A nanobody at the surface of an acyl-CoA thioesterase

The nanobody covers a patch of an Actinomycetes acyl-CoA thioesterase where helices, a strand and loops meet, mixing hydrophobic side chains with charged groups and exposed backbone. All structures and outcomes here are model predictions, unverified by experiment.

Target sequence: MNNAVALEYLEAGRWDWMGRQGIVHGDRVVAVVASIQLDYLAEIPRGEVEVRTRLESPTEAEIADDDLTFRARFRQRLHLPQVPGPAVDALVTVAFLDTELRCLVSMQDFLAAAAPADGAAYYRVECR

Starting nanobody: QVQLVESGGGLAQAGGSLRLSCAASGRTSGVFAMAWFRQPPGKEREFVAAGLWNLGNTYYADSVKGRFTISRDNAKNTVYLQMNSLKPEDTAVYYCAAIYTDRIDDPSEYTYWGQGTQVTVSS

Modelled complex:
């Protein structure tokens, strides 16, 4: 499996994670990849690959830093059905962008814009 | 950096109702979900219910489904637990907690905890 194919599986995994939360894509507030740290740990034969996607825990320093509110990190792993451990281990940093205001927004503002519970009250965006 | 304060606990009769509140203050940006846990006498802390901060999704332990409802008031940064059809088995200290990750049913993943509020249900 080449790097481009692995990245496509990881992207599909993040969309699946968002779908499980009820997030629908839109044109205004978007999630963009800011960085990927990726380790190839085993060969990936074609066919049977499971993508596991979870939010990474922030560090204490990240909680204290303003940047936590404007980024999310996903831990993503590609698994083969009969192989213990992951074949790929990735840490994917995602930023959120308001394309009309041309600014970074928080993960909470992204989630509110993607699946609003109460409407307009969630669109008061803090830009960075 | 997040402070959580529970209120609304007390004594109830079986079949009765109570409403718990959890007021959140401080730096709540980045919080993914808020949840209620409970610790019955002599038992480990167990998951009760969770709500995603901005998405409205809710999750319940099987033992409380249909009887308890989690909700929130974003203007007040407050999460509620409406507990109906109370049973003696619901007797516990109820804790509010906040989490940054999507592992909402695992108490070891929660970063902030309230002090707890006692709920006692008599027969």

Numbering is sequential along each chain, not by an antibody scheme. Target residues are labelled as such; all others are the binder's. Each candidate is made from, and compared with, the incumbent, the best design so far.

1. The verdict on N57S+D102S+R103S is much reduced predicted binding. In CDR3, D102 hydrogen-bonds to target W17, and both D102 and R103 bond to the backbone of target L55; N57 in CDR2 only grazes the surface. Serines may be too short to keep those bonds, but the candidate has no reliable pose to check.

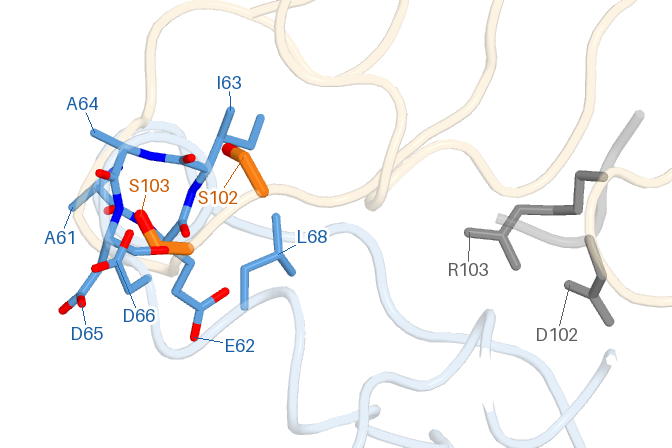
D102S+R103S overlaid on the incumbent's pose near target residues A61 to D66 and L68, with old side chains gray, new ones orange and target residues blue. Dashes in these pictures mark polar contacts in a single prediction; the text counts only contacts that most of the models share.

2. The binder with R27H+D102W is a far weaker predicted hit than the incumbent, with no dependable pose. R27 in CDR1 forms a salt bridge with target D66, which a mostly neutral histidine would struggle to replace. Tryptophan also substitutes bulk for D102's compact carboxylate.

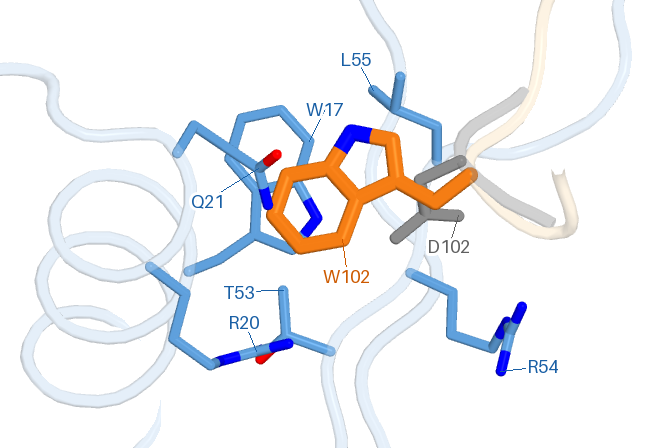
D102W overlaid on the incumbent's pose, beside target W17, R54 and L55.

3. Following R27W+V31H, the modelled complex is much less stable and its arrangement uncertain. Tryptophan cannot supply R27's charge to target D66, while histidine enlarges a CDR1 residue that brushes target Q108. Either could be responsible.

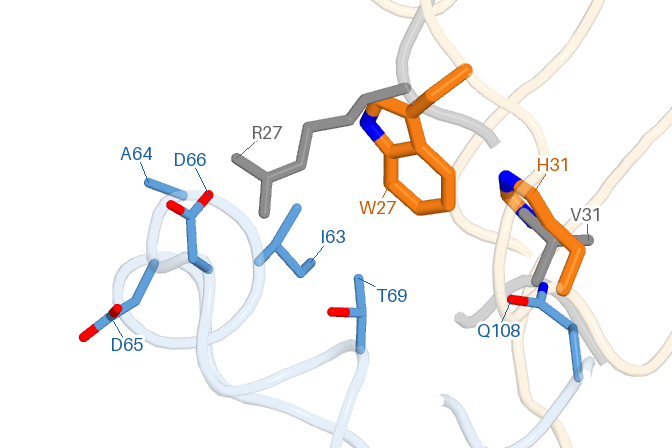
R27W+V31H overlaid on the incumbent's pose, near target D66, T69 and Q108.

4. The verdict on N54H+T101M is sharply reduced predicted binding. N54 in CDR2 bonds to the backbone of target Q108 and rests against target A112, while T101 in CDR3 lies against target S57. Larger side chains might disturb these fits, though no trustworthy pose emerges.

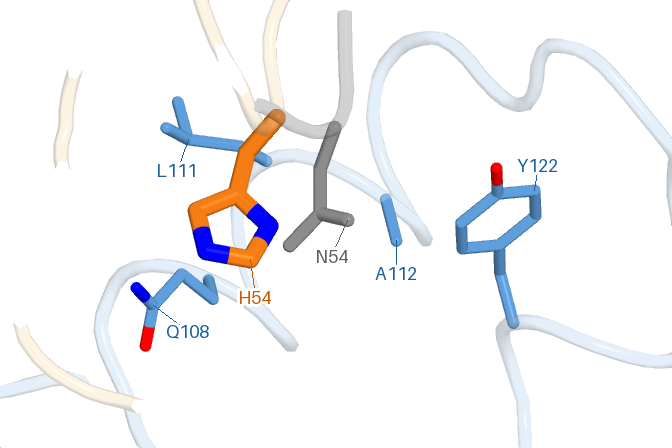
N54H overlaid on the incumbent's pose, beside target Q108, L111 and A112.

5. With G30N+D102Y, the binder is a much weaker predicted hit and cannot be placed reliably. The backbone of G30 in CDR1 bonds to target Q108, and asparagine may restrict that loop's shape. Tyrosine could also crowd D102's site beside target W17.

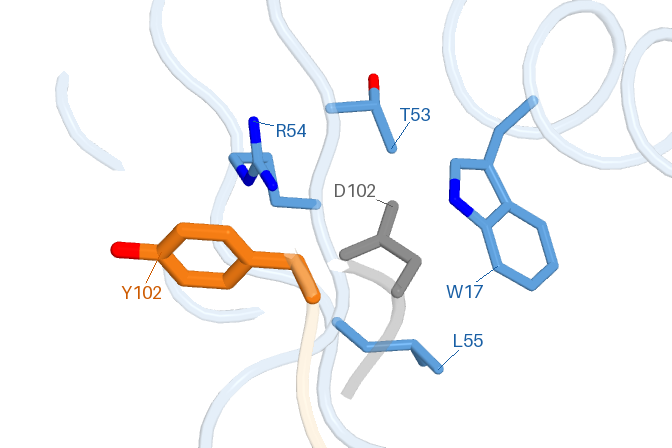
D102Y overlaid on the incumbent's pose, beside target W17 and L55.

6. Following T28R+N57Y, the complex is predicted to be far less stable, with no settled pose. T28 in CDR1 only skims target Q108, and N57 skims target R20 and Q21. Such faint contacts do not explain the loss.

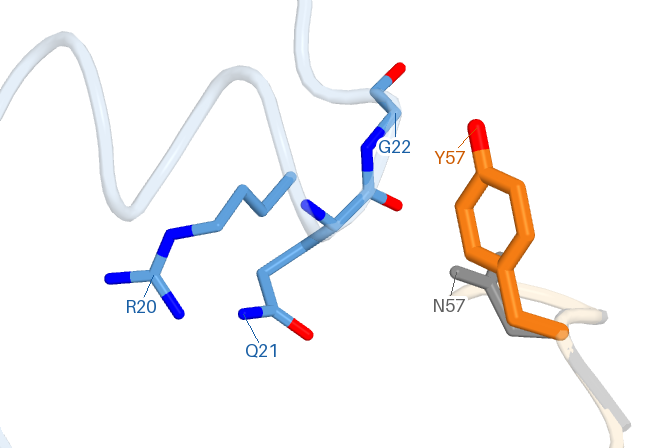
N57Y overlaid on the incumbent's pose, near target R20, Q21 and G22.

7. For N54D+D102N+R103F, the verdict is greatly reduced predicted binding, without a credible pose. N54D adds negative charge near the backbone of target Q108, D102N removes it beside target W17, and R103F takes away a positive charge close to target R54. Any relief from that repulsion appears insufficient.

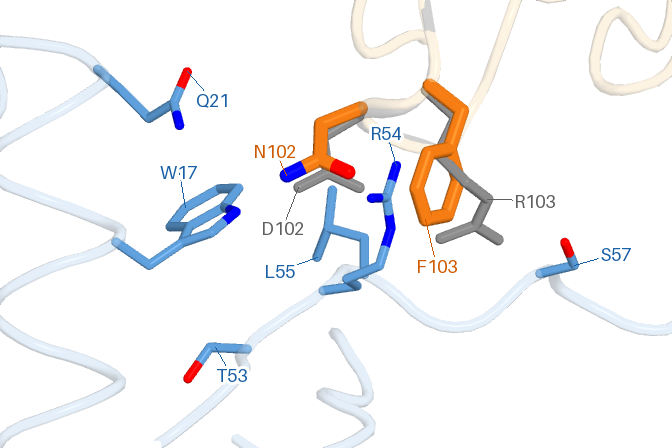
D102N+R103F overlaid on the incumbent's pose, near target W17, R54 and L55.

8. The binder with F32N+L55P+R103I is a far weaker predicted hit, and its placement is unresolved. F32 in CDR1 nestles against target W17 and L55, binder L55 in CDR2 against target Q21 and L111, and R103 against target R54. Losing hydrophobic bulk and constraining CDR2 with proline are plausible costs.

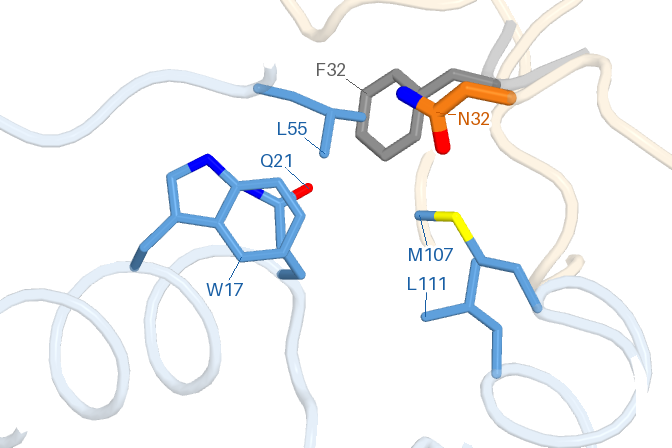
F32N beside target W17, L55, M107 and L111.

9. Following T28Q+Y100V, the modelled complex is less stable. Q28 gains a bond from its backbone to target Q108. In CDR3, however, Y100 spans target P58 and I63, whereas valine reaches only the proline. N54 also loses its packing against target Q108. The lost packing probably outweighs the new bond.

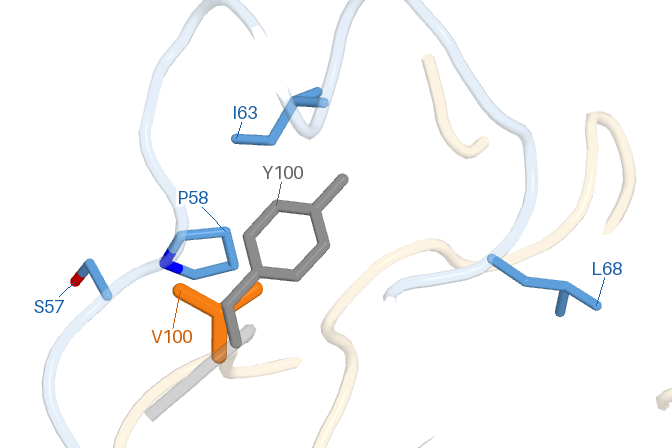
Y100V beside target P58, I63 and L68.

10. The verdict on V31T+N54R is improved predicted binding. T31 bonds through its backbone to target Q108, which valine only brushed. Binder R54 gives up asparagine's backbone-directed bond but lies along target Q108 and L111, suggesting that arginine's long stem suits this helix. Both replacements enter the new incumbent.

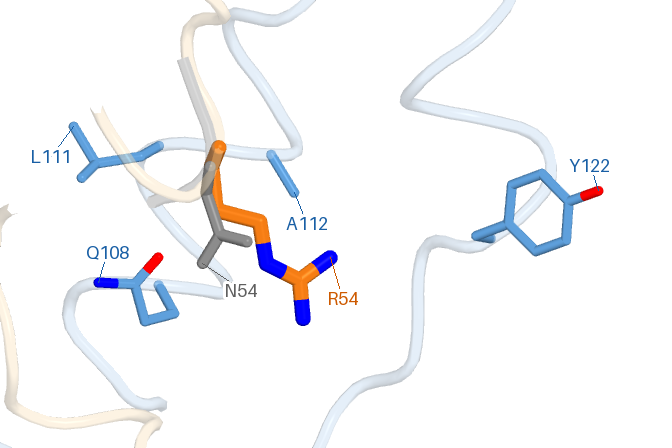
N54R beside target Q108, L111 and A112.

11. With L52E+N57Q+D102P, the binder is a much weaker predicted hit, lacking a dependable pose. Glutamate brings a charge to CDR2 near target Q21, and glutamine may misalign N57's current bond to that residue's backbone. Proline has no polar side chain to take over D102's bonding at target W17 and L55.

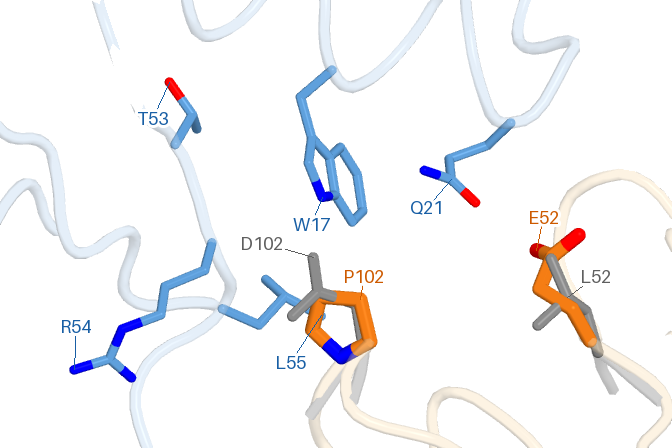
D102P+L52E overlaid on the incumbent's pose, near target W17, Q21 and L55.

12. Following G30F+W53S+D102W, the predicted complex is far less stable and poorly defined. G30 lies near target L68, T69, M107 and Q108, where a ring may not fit, and W53 in CDR2 only grazes target Q108. D102's bonds are again at stake, so the cause cannot be isolated.

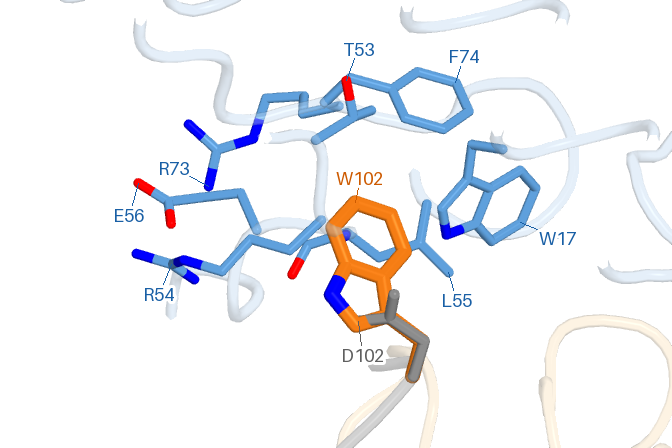
D102W overlaid on the incumbent's pose, near target W17, R54 and L55.

13. The verdict on N57K+Y59F is improved predicted binding. N57 bonds to the backbone of target Q21; the longer lysine reaches that of target R20 and leans on target Q21. Position 59 loses its faint contact there. Elsewhere, S29 gains bonds to target Q108 and E126 and F32 meets target Q21, although T101 leaves target L55. The benefit may be spread across the loops, and both replacements are carried forward.

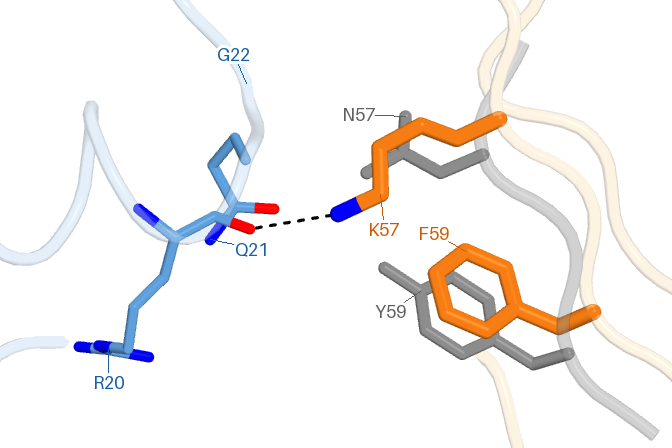
N57K+Y59F near target R20, Q21 and G22.

14. The binder with T31N+R54V+R103N is a weaker predicted hit. N31 adds a bond to target Q108, but V54 no longer reaches that residue, retaining only target L111 and A112. N103 lacks arginine's bonds to target L55 and S57, and E109 in CDR3 also loses its bond to target S57. Shortening both arginines plausibly costs more than is gained.

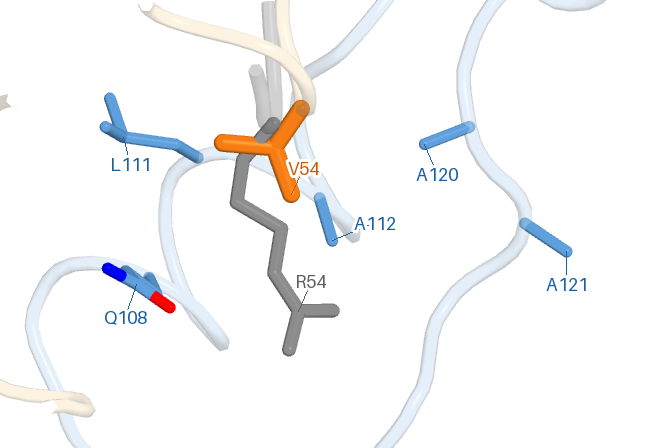
R54V beside target Q108, L111 and A112.

15. Following W53F+I99S+Y112W, the modelled complex is more stable. Positions 53 and 99 make no lasting target contact before or after. In CDR3, W112 presses against target I63, which tyrosine only grazed, so the broader ring may help. Framework R72 gains a bond to target Q108 and T101 regains target L55, while F32 and K57 stop packing against target Q21 and R103 loses target S57. All three replacements join the incumbent.

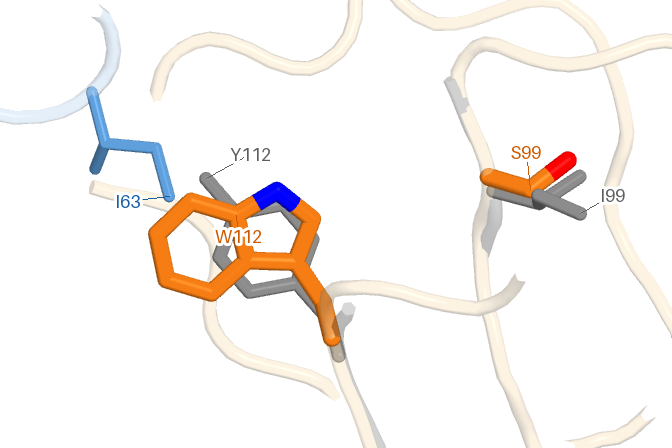
Y112W+I99S with target I63.

16. The verdict on S29G+R103I is essentially unchanged predicted binding, so the incumbent stays. G29 in CDR1 loses serine's packing against target Q108 but keeps its backbone bonds and adds one to target M107. I103 sheds both the bond to target L55 and the like-charge encounter with target R54. K57 gains a bond to target Q21, while R27 loses its salt bridge to target E126. These changes may roughly cancel.

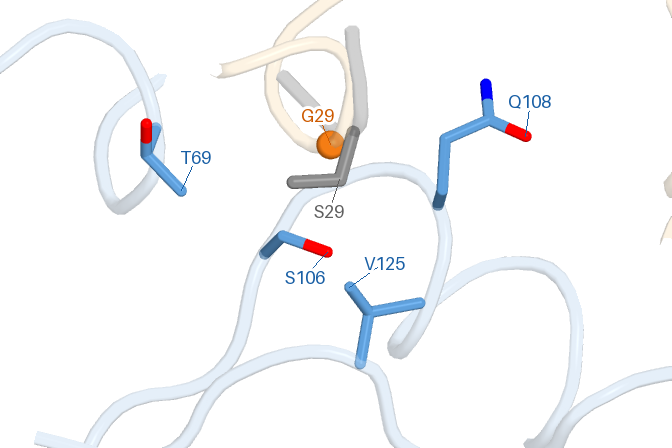
S29G near target S106 and Q108.

17. With G30S+T31I, the binder is a far weaker predicted hit. S30 forms new bonds to the backbone of target L68 and T69, and I31 keeps the backbone bond to target Q108. Yet S29 loses its bonds to target S106 and Q108, and R27 its bridge to target E126. The new contacts seem to come at the cost of displacing CDR1.

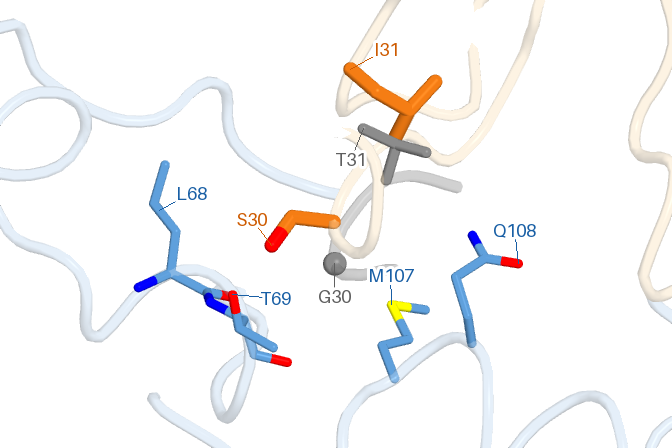
G30S+T31I near target L68, T69, M107 and Q108.

The best design is candidate 15, carrying V31T+W53F+N54R+N57K+Y59F+I99S+Y112W. It is predicted to bind far better than the starting nanobody, with a confidently modelled interface.

Final sequence: QVQLVESGGGLAQAGGSLRLSCAASGRTSGTFAMAWFRQPPGKEREFVAAGLFRLGKTFYADSVKGRFTISRDNAKNTVYLQMNSLKPEDTAVYYCAASYTDRIDDPSEYTWWGQGTQVTVSS

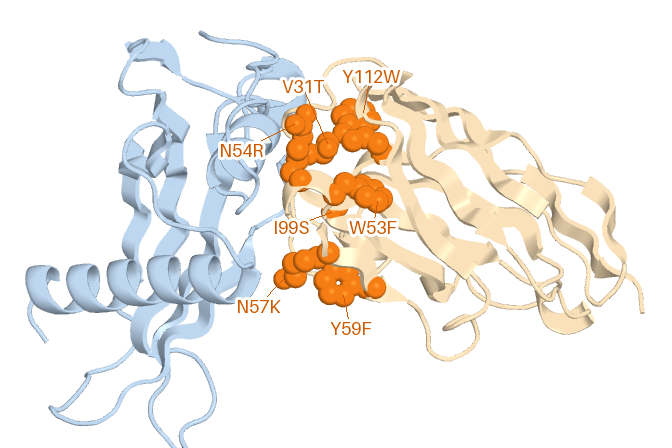
The whole final complex, with the target pale blue, the binder pale orange and side chains that differ from the start as orange spheres.

The predictions favor a compact CDR1 whose backbone at positions 29 and 31 bonds to target S106 and Q108, with glycine at 30 and a positive R27 facing target D66 and E126. They favor hydrophobic side chains at 32 and 55 over the patch around target W17 and L111, and aromatics at 100 and 112 against target P58, L68 and I63. Long side chains appear to suit CDR2: arginine at 54 along the helix bearing target Q108, and perhaps lysine at 57 near target R20.

D102 looks worth keeping for its bonds to target W17 and the backbone of target L55, since every candidate replacing it fares far worse, though always alongside other replacements. Position 103 seems more tolerant. The predictions argue against adding a side chain at 30, removing the charge at 27, shrinking the hydrophobic anchors, or gaining one hydrogen bond at the expense of its neighbors' contacts.